Reshaping a minibinder against a DmmA-like domain

The starting design was an 86-residue minibinder that laid two helices against its target, the dimethylamine monooxygenase subunit DmmA-like C-terminal domain-containing protein from Bacillaceae. All structures and changes in binding described here came from computation, and none was measured.

Target sequence: MNDIKNGPIFQPGKKHYVLCGDEEGLNTLNPIKQILTNEQMSFEEIHLILECSSEVDRKLEMQKIGTFLYVAAERKKLRKVLSMATKLGYSPEEAQYIIVGKEEKRIFCCRCHVISSVCGESIKRGILNCPACSLKLELSDHYSSIKDAYLGYVAEVK

Starting binder: GLSPQEIAEILAEMAQLAEERAALEREIASYDAEMEGYGAIMRASGDEQEILDASRQTPITFAEQVPAEKALGKKTTRHGYLKKML

The two are predicted to dock like this:
């Protein structure tokens, strides 16, 4: 299972490292890059803003066994690369995934099935109106990795 | 190199994983369809009890789908890893 992490942890003992991210993501990976540079370890960078999806997929596919993958990016881009890496056989022991940017959660509305992004205040309260259909929802702890969303169920009023 | 026996074993496992993944994909799609049915009831029914029953079933079905999603991910990763070995 590929767990998303709060920040990168250097994983020693690999033959090659891939640092993949958008601008903020690659900045977040700078501590790893400094370690790799100082230890003269083999690595390469993939800039998600500069490279199209097919180029990213091809670069990840061409990596040999013994490569460690770091991905740091905003949620949408991160999830796309995570899906690519999973299909290409990167196990949780061969990769780290870090979301950068504002804290947000996605909520799946039990009535209209629209997935909406919610931020800090709604997350703290755990209750919101569905932006699409106005149903009052309670944020559950049931998470779907395929939807990248938590279930919003009918809020108990009263 | 891999021996002919090792290659045959890898190919056999990949074939089995492909079948298991397809079955899990169908299972996940079935859960999605079930939840879509509950959503349709909640949007259109004039019967409060029917709406309530649908609203209570949705979390149950959503939760049942999660193990299938996890299994699909693991088998997808294993399949990709085996392919890389060839």
């Amino acid at each position: 299972m590929n767990d998303i992490k709060n920040g990168p942890i250097f994983q020693p003992g690999k033959k090659h490292y891939v640092l993949c991210g958008d601008e903020e993501g690659l900045n977040t990976l700078n501590p790893i890059k400094q370690i790799l540079t100082n230890e003269q370890m083999s690595f390469e960078e993939i800039h998600l803003i500069l490279e199209c999806s097919s180029e990213v997929d091809r670069k990840l596919e061409m990596q040999k066994i013994g490569t460690f993958l770091y991905v740091a990016a905003e949620r949408k881009k991160l999830r796309k690369v995570l899906s690519m890496a999973t299909k290409l056989g990167y196990s949780p022991e061969e990769a780290q995934y870090i979301i950068v940017g504002k804290e947000e959660k996605r909520i799946f509305c039990c009535r209209c099935h629209v997935i909406s992004s919610v931020c800090g205040e709604s997350i703290k309260r755990g209750i919101l109106n569905c932006p699409a259909c106005s149903l009052k929802l309670e944020l559950s702890d049931h998470y779907s990795s395929i939807k990248d969303a938590y279930l919003g169920y009918v809020a108990e009023v009263k | 190199g891999l021996s002919p026996q090792e290659i045959a074993e890898i190919l056999a496992e990949m074939a089995q994983l492909a079948e298991e993944r397809a079955a899990l994909e169908r299972e996940i799609a079935s859960y999605d369809a079930e939840m879509e049915g509950y959503g349709a009831i909640m949007r259109a029914s004039g019967d409060e009890q029917e709406i309530l029953d649908a609203s209570r079933q949705t979390p149950i079905t959503f939760a049942e789908q999660v193990p299938a999603e996890k299994a699909l991910g693991k088998k997808t990763t294993r399949h990709g890893y085996l392919k890389k070995m060839l």

Along the binder's first helix, Ile28 touched the target's Ile146, Asp32 formed a salt bridge with its Lys147, and Met35, Glu36, Met42 and Arg43 lined the target stretch from Cys110 to His113. On the second helix, Phe62 sat among the target's Phe108, His142, Tyr143, Ser144 and Leu151, while Gln65 and Glu69 hydrogen-bonded to the target loop spanning Ser144 to Lys147. Farther along, binder residues 76 to 84 rested near the target's Ile65 and Thr86 to Ser91. Each new design made swaps in the current lead, the best binder so far.

Design 1. With glutamine in place of Met42 and serine in place of Asp47, contact with the target was predicted to strengthen. Gln42 kept methionine's contact with the target's Arg111 and traded Cys110 for Cys112, while binder Thr58 gained a hydrogen bond to the target's His113 and binder Arg43 let go of Arg111. Position 47, in a loop, made no lasting contact before or after. Neither swap could be credited alone, and both were carried forward in the current lead.

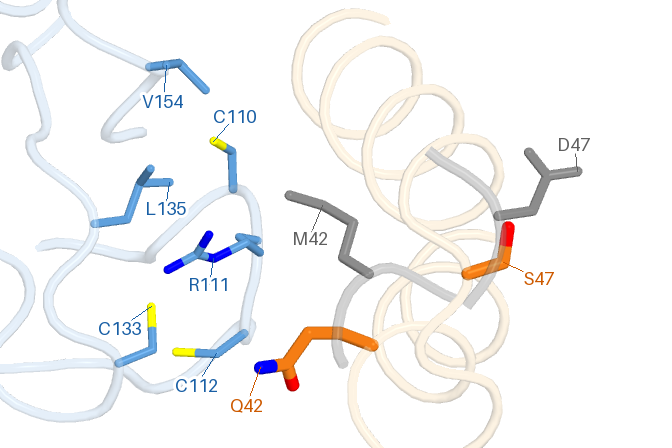
Glutamine for Met42 and serine for Asp47, with target Cys110, Arg111 and Cys112; old side chains are gray, new ones orange and target residues blue. Only one of the repeated predictions is pictured each time, with dashes for its possible hydrogen bonds; some don't hold up in repeat predictions, and the text doesn't count them.

Design 2. If asparagine stood in place of Gln65 and methionine in place of Glu69, binding was expected to fall sharply. Gln65 had hydrogen-bonded to the target's Lys147, and Glu69 to its Ser144 and Ser145. The new binder could not be placed reliably, but asparagine's shorter reach and methionine's lack of a carboxylate plausibly undid those bonds.

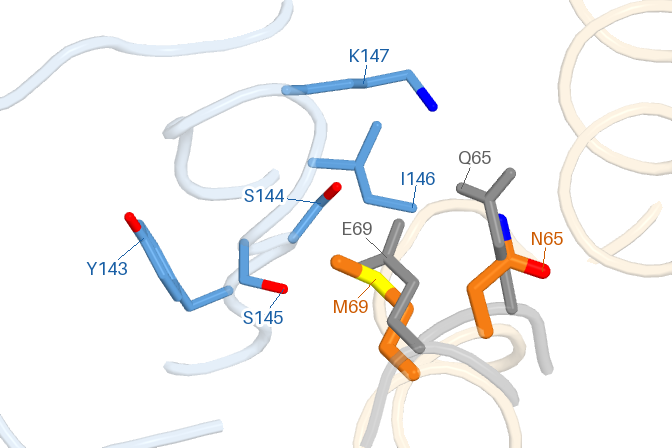
Asparagine for Gln65 and methionine for Glu69, laid onto the earlier pose beside target Ser144, Ser145 and Lys147.

Design 3. With tyrosine in place of Phe62 and alanine in place of Gly80, the binder likely ranked below the current lead. Tyr62 kept phenylalanine's neighbors and added a hydrogen bond to the backbone of the target's Ala149. Ala80 pressed against the target's Leu88, which glycine had only grazed. The cost may have come from burying a hydroxyl or from crowding at position 80.

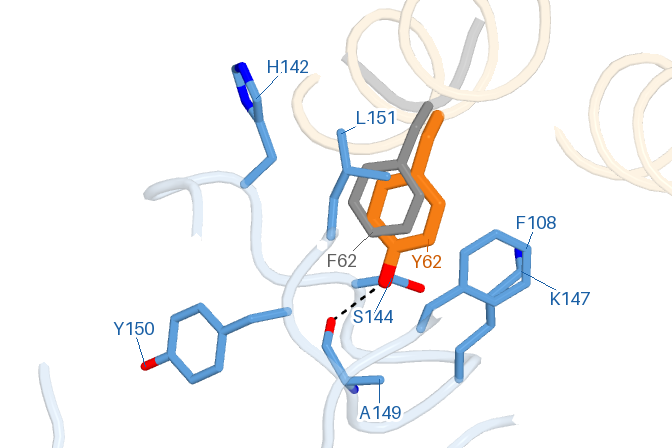
Tyrosine for Phe62, with target Phe108, His142, Ala149 and Leu151.

Design 4. Leucine in place of Phe62, together with isoleucine in place of Glu69, greatly weakened the modelled interaction. The binder shifted, and Leu62 reached only the target's Leu151 and Tyr153, giving up most of the ring's contacts. Ile69 lay against the target's His142, with no side-chain group able to bond to the loop serines. New salt bridges from binder Lys83 and Lys84 evidently did not compensate.

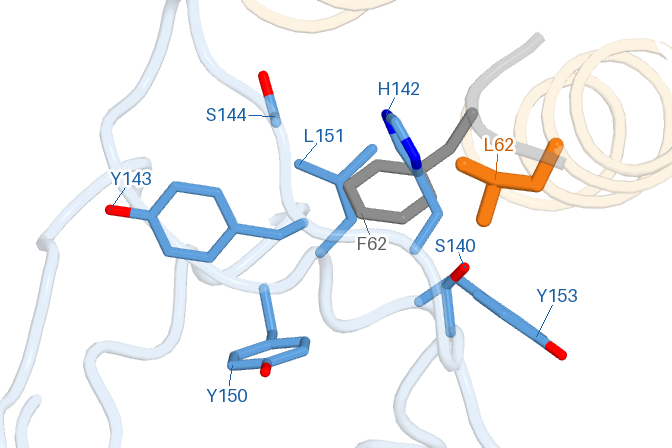
Leucine for Phe62, with target His142, Leu151 and Tyr153.

Design 5. Phenylalanine in place of Met35, with glycine in place of Glu36, was predicted to be highly unfavorable for binding. Phe35 kept its backbone hydrogen bond to the target's His113 and added packing against Phe108, His113 and Lys147, though binder Thr58 lost touch with Phe108. Position 36 had no persistent contact either way. The contacts explained little, although glycine may have destabilized the helix.

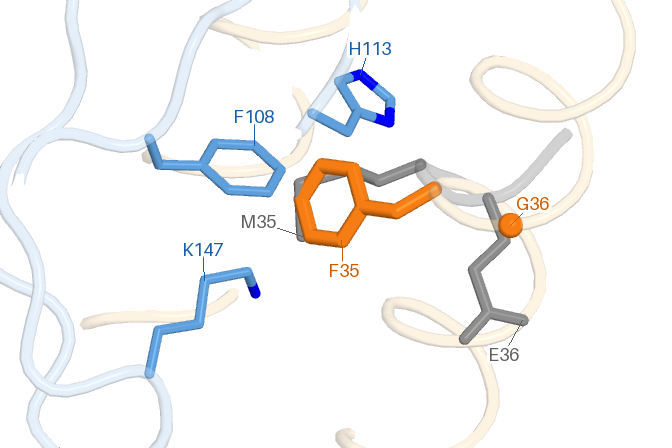
Phenylalanine for Met35 and glycine for Glu36, with target Phe108, His113 and Lys147.

Design 6. The computed affinity conferred by glutamine in place of both Met35 and Gly80 trailed that of the current lead by a wide margin. Met35 had bonded through its backbone to the target's His113, and Gly80 had skimmed the target's Lys87 to Gly89. No trustworthy arrangement of the complex emerged, so the cause stayed uncertain, though position 80 may have lacked room for a side chain.

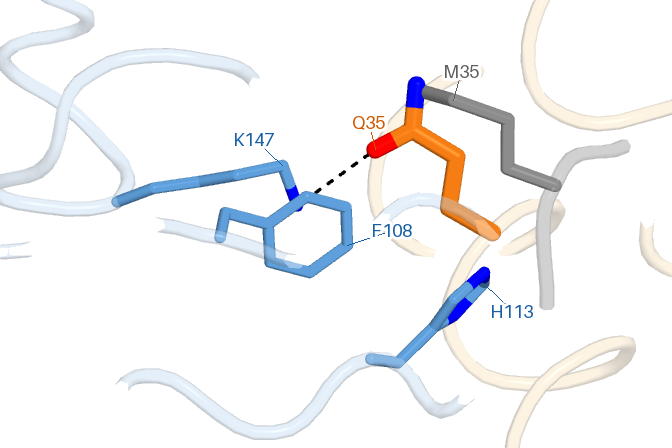
Glutamine for Met35, with target Phe108, His113 and Lys147.

Design 7. When leucine was put in place of Phe62 and asparagine in place of Tyr81, the predicted hold on the target weakened severely. The swaps removed the ring nestled by the target's Phe108 and Leu151 and the ring resting on its Ile65. The resulting pose was too uncertain to read, but both smaller side chains offered less surface for packing.

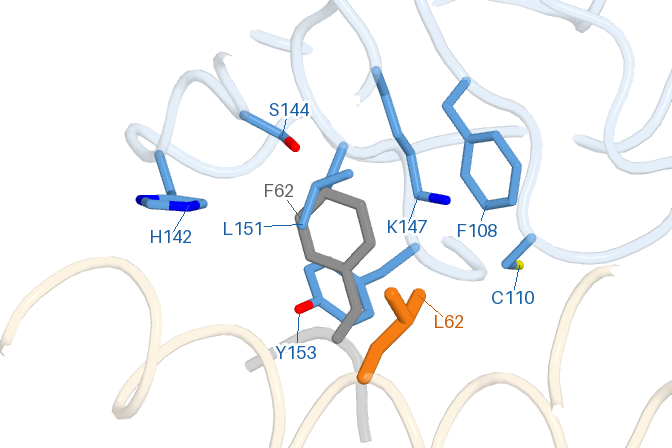
Leucine for Phe62, with target Phe108, His142 and Leu151.

Design 8. If phenylalanine stood in place of Pro59 and isoleucine in place of Thr77, binding was expected to stay about flat. Phe59 kept the target's Leu151 and exchanged Cys110 for His142 and Tyr153. Ile77 added the target's Thr86 to threonine's contacts with Gly89 and Ser91. Both sites seemed to have room for these larger groups, but the current lead was retained.

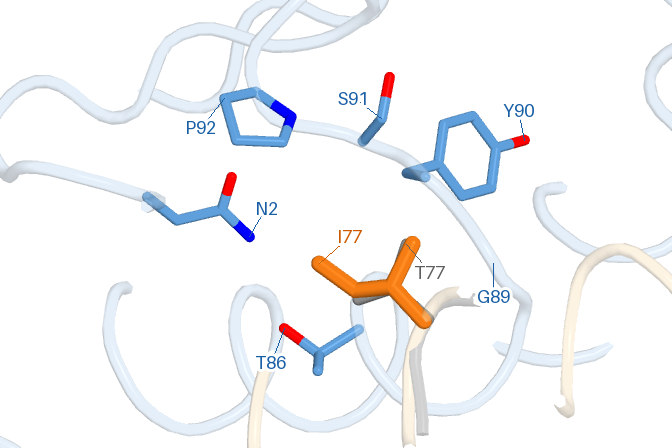
Isoleucine for Thr77, with target Thr86, Gly89 and Ser91.

Design 9. With glutamine in place of Thr76 and valine in place of Gly80, the binder likely ranked far below the current lead. Gln76 kept the target's Lys87 but lost Thr86, and Val80 leaned on its Leu88. Alanine, glutamine and now valine at position 80 had all accompanied losses, suggesting that the helix needed to pass close to the target here.

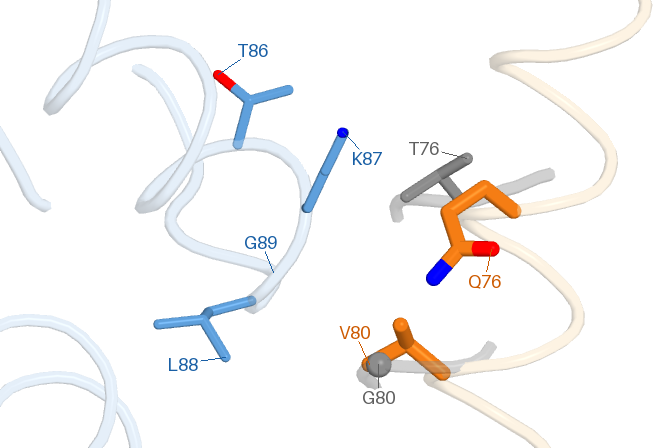
Glutamine for Thr76 and valine for Gly80, with target Thr86, Lys87 and Leu88.

Design 10. Methionine in place of Phe62, together with threonine in place of Val66, greatly weakened the computed interaction. Met62 retained most of the ring's neighbors but lost the target's His142, and Thr66 gave up valine's faint contact with its Tyr143. Binder Gln65 also lost its bond to the target's Lys147. A flexible chain probably filled the site less well than a flat ring.

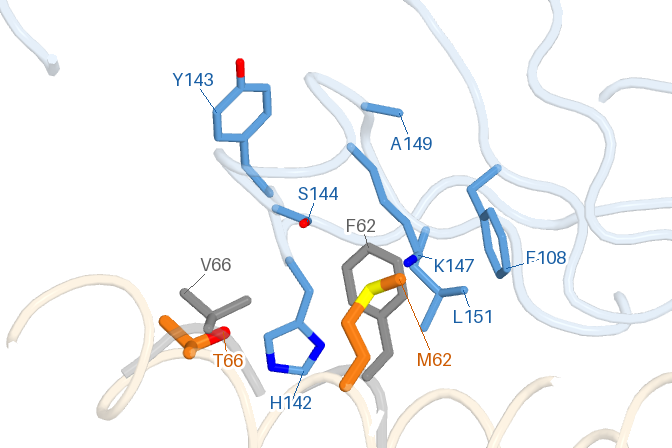
Methionine for Phe62 and threonine for Val66, with target Phe108, His142 and Tyr143.

Design 11. Threonine in place of Tyr38, with leucine in place of Thr58, was unfavorable for predicted binding. Tyr38 had just brushed the target's His113, and threonine made no regular contact. Leu58 lay against the target's Phe108, Cys110 and His113, but lacked a hydroxyl to keep the hydrogen bond to His113, which may have mattered more than the added packing.

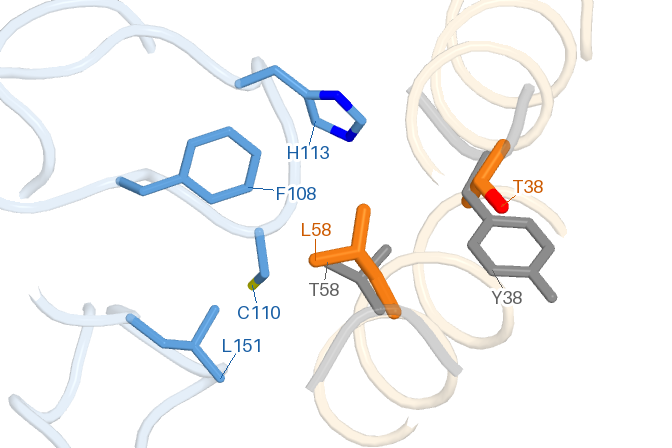
Leucine for Thr58 and threonine for Tyr38, with target Phe108, Cys110 and His113.

Design 12. The modelled affinity conferred by leucine in place of Phe62 and histidine in place of Glu69 fell far short of the current lead's. Leu62 lost the target's His142 and Ser144, while His69 touched only its Ile146 and made none of glutamate's hydrogen bonds. The binder moved, breaking the salt bridge from its Asp32 to the target's Lys147. Being polar was apparently not enough at position 69.

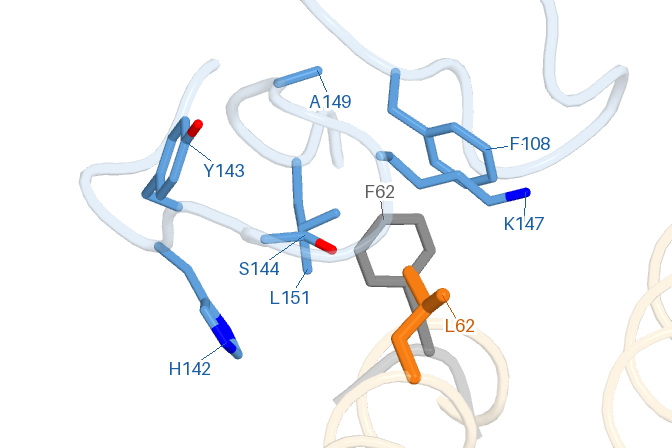
Leucine for Phe62, with target Phe108, Lys147 and Leu151.

Design 13. When proline was put in place of Asp32 and leucine in place of Ala63, contact with the target was predicted to weaken drastically. The salt bridge from position 32 to the target's Lys147 vanished, as did the contact of position 63 with its His142. The binder slid into a new pose, in which its Glu34 paired with Lys147 instead. Proline may also have distorted the first helix, since it cannot donate a backbone hydrogen bond.

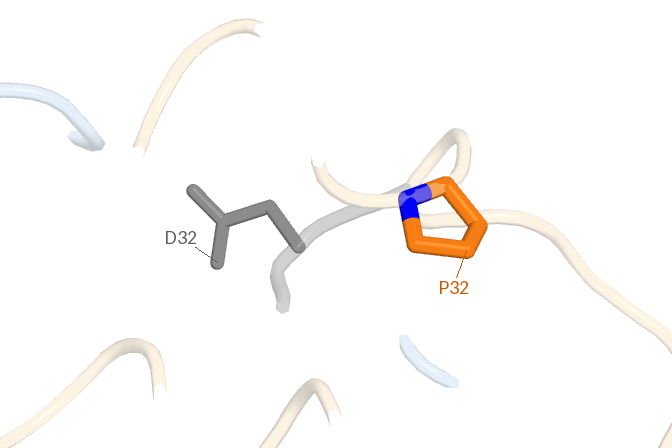
Proline for Asp32, with the old binder laid onto the new pose and no target residue near enough to draw.

Design 14. If leucine stood in place of Met35 and lysine in place of Gln42, binding was expected to drop steeply. Leu35 lost the backbone bond to the target's His113. Lys42 hydrogen-bonded to His113 and the backbone of the target's Cys110, but gave up packing against Arg111 and Cys112. A positive charge beside Arg111 may have been unwelcome, and binder Pro59 also lost its contacts.

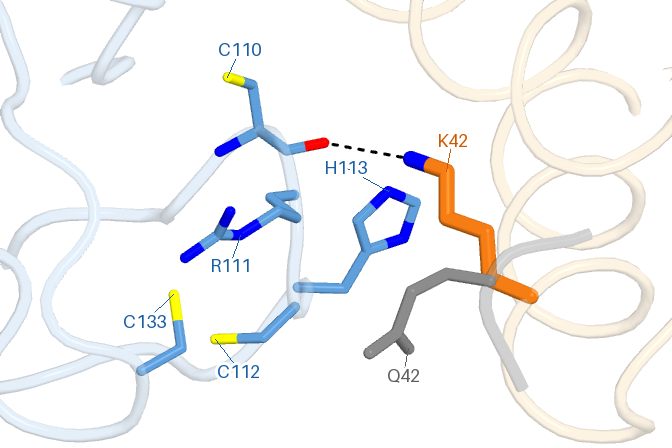
Lysine for Gln42, with target Cys110, Arg111 and His113.

Design 15. With lysine in place of Tyr31 and histidine in place of Pro59, the binder likely ranked above the current lead. Position 31 stayed clear of the target. His59 kept the target's Leu151 and traded Cys110 for Tyr153, while binder Leu52 reached the target's Val154. Phenylalanine had also reached Tyr153 without an overall gain, so histidine's smaller, polar ring may have suited the site better, though Lys31 could have contributed. Both swaps were carried forward.

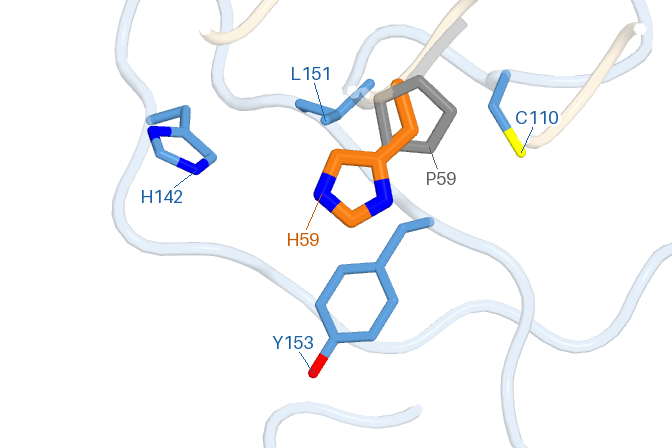
Histidine for Pro59, with target Cys110, Leu151 and Tyr153.

Design 16. Methionine in place of Gln42, together with lysine in place of Glu64, strengthened the predicted interaction. The restored Met42 rested against the target's Cys110 and Arg111, giving up glutamine's hydrogen bonds to their backbones and to His113. Binder Met35 and Glu36 regained bonds to His113, and Arg43 to the Arg111 backbone, perhaps repaying that loss. Position 64 made no sustained contact, though its charge reversal may have counted. This design became the current lead.

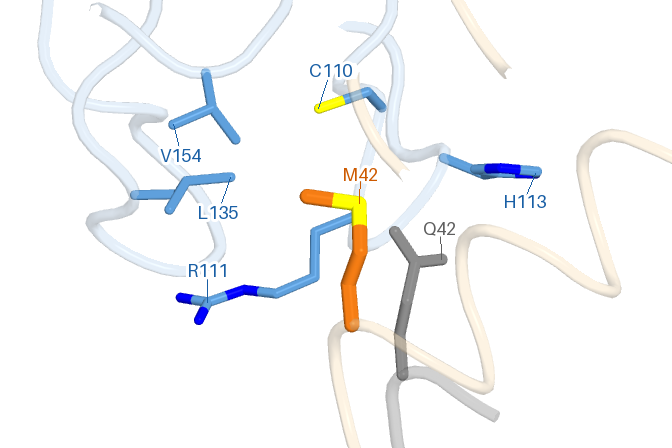
Methionine for Gln42, with target Cys110, Arg111 and His113.

Design 17. Phenylalanine in place of Thr77, with tyrosine in place of Lys84, was computed to be unfavorable for binding. Phe77 added the target's Tyr90 to the existing contacts. Tyr84 lost lysine's hydrogen bond to the backbone of the target's Gln63 and only skimmed Glu61 and Leu88. Since position 77 had seemed to tolerate isoleucine, the lost bond was a plausible cause, although the larger ring could not be ruled out.

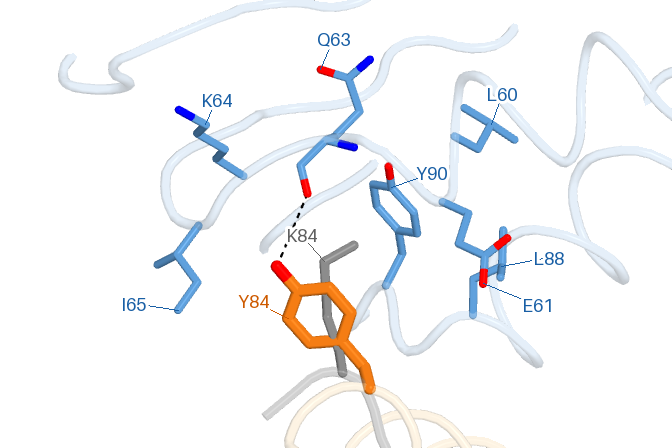
Tyrosine for Lys84, with target Glu61, Gln63 and Leu88.

Design 18. The predicted affinity conferred by alanine in place of Glu69 and arginine in place of Thr76 trailed far behind that of the current lead. Ala69 still touched the target's Ile146 but lost the bonds to Ser144 and Ser145. Arg76 left the target's Lys87, perhaps repelled by the like charge, and scarcely met Thr86.

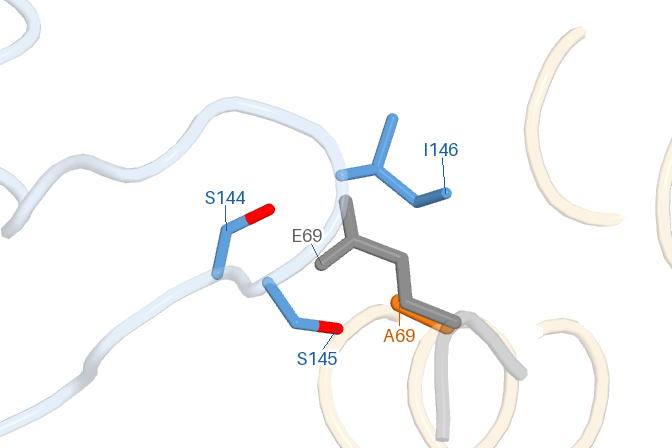
Alanine for Glu69, with target Ser144, Ser145 and Ile146.

Design 16 was the best overall, with a confidently modelled interface and far better predicted binding than the start. It carried Lys31, Ser47, His59 and Lys64, with position 42 back at methionine.

Final binder: GLSPQEIAEILAEMAQLAEERAALEREIASKDAEMEGYGAIMRASGSEQEILDASRQTHITFAKQVPAEKALGKKTTRHGYLKKML

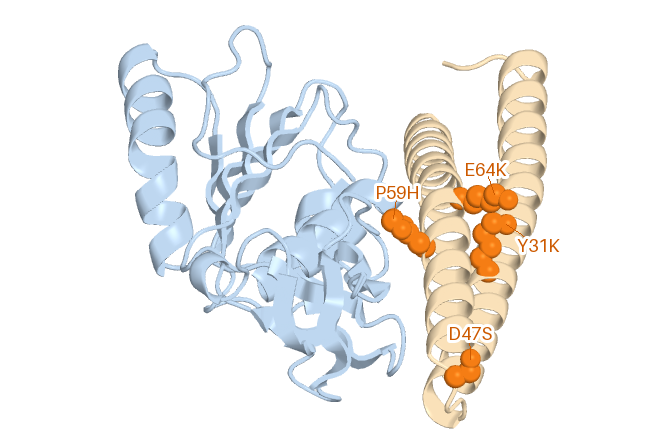
The final complex, with the target pale blue, the binder pale orange and side chains that differ from the start as orange spheres.

Because the swaps came in pairs, the preferences of single positions remained inferences. Most consistently, the predictions favored phenylalanine at binder position 62, among the target's Phe108, His142 and Leu151, and glutamate at 69, accepting hydrogen bonds from its Ser144 and Ser145. Every design that replaced either lost ground. They also favored keeping Asp32 and Gln65 as partners for the target's Lys147.

Around that core, the predictions favored histidine at binder position 59, which in the final model lay against the target's Leu151 and Tyr153 and bonded to its Ser140. Beside the target's Cys110 to His113, they favored methionine at 35, an uncharged methionine or glutamine at 42, and threonine at 58. At the far end of the second helix, they favored a compact Thr76, no side chain at Gly80, the ring of Tyr81 against the target's Ile65, and Lys84 reaching its Gln63 backbone. They argued against putting proline or glycine into the contacting part of the first helix, placing positive charges beside the target's Arg111 or Lys87, and adding bulk merely to gain contacts.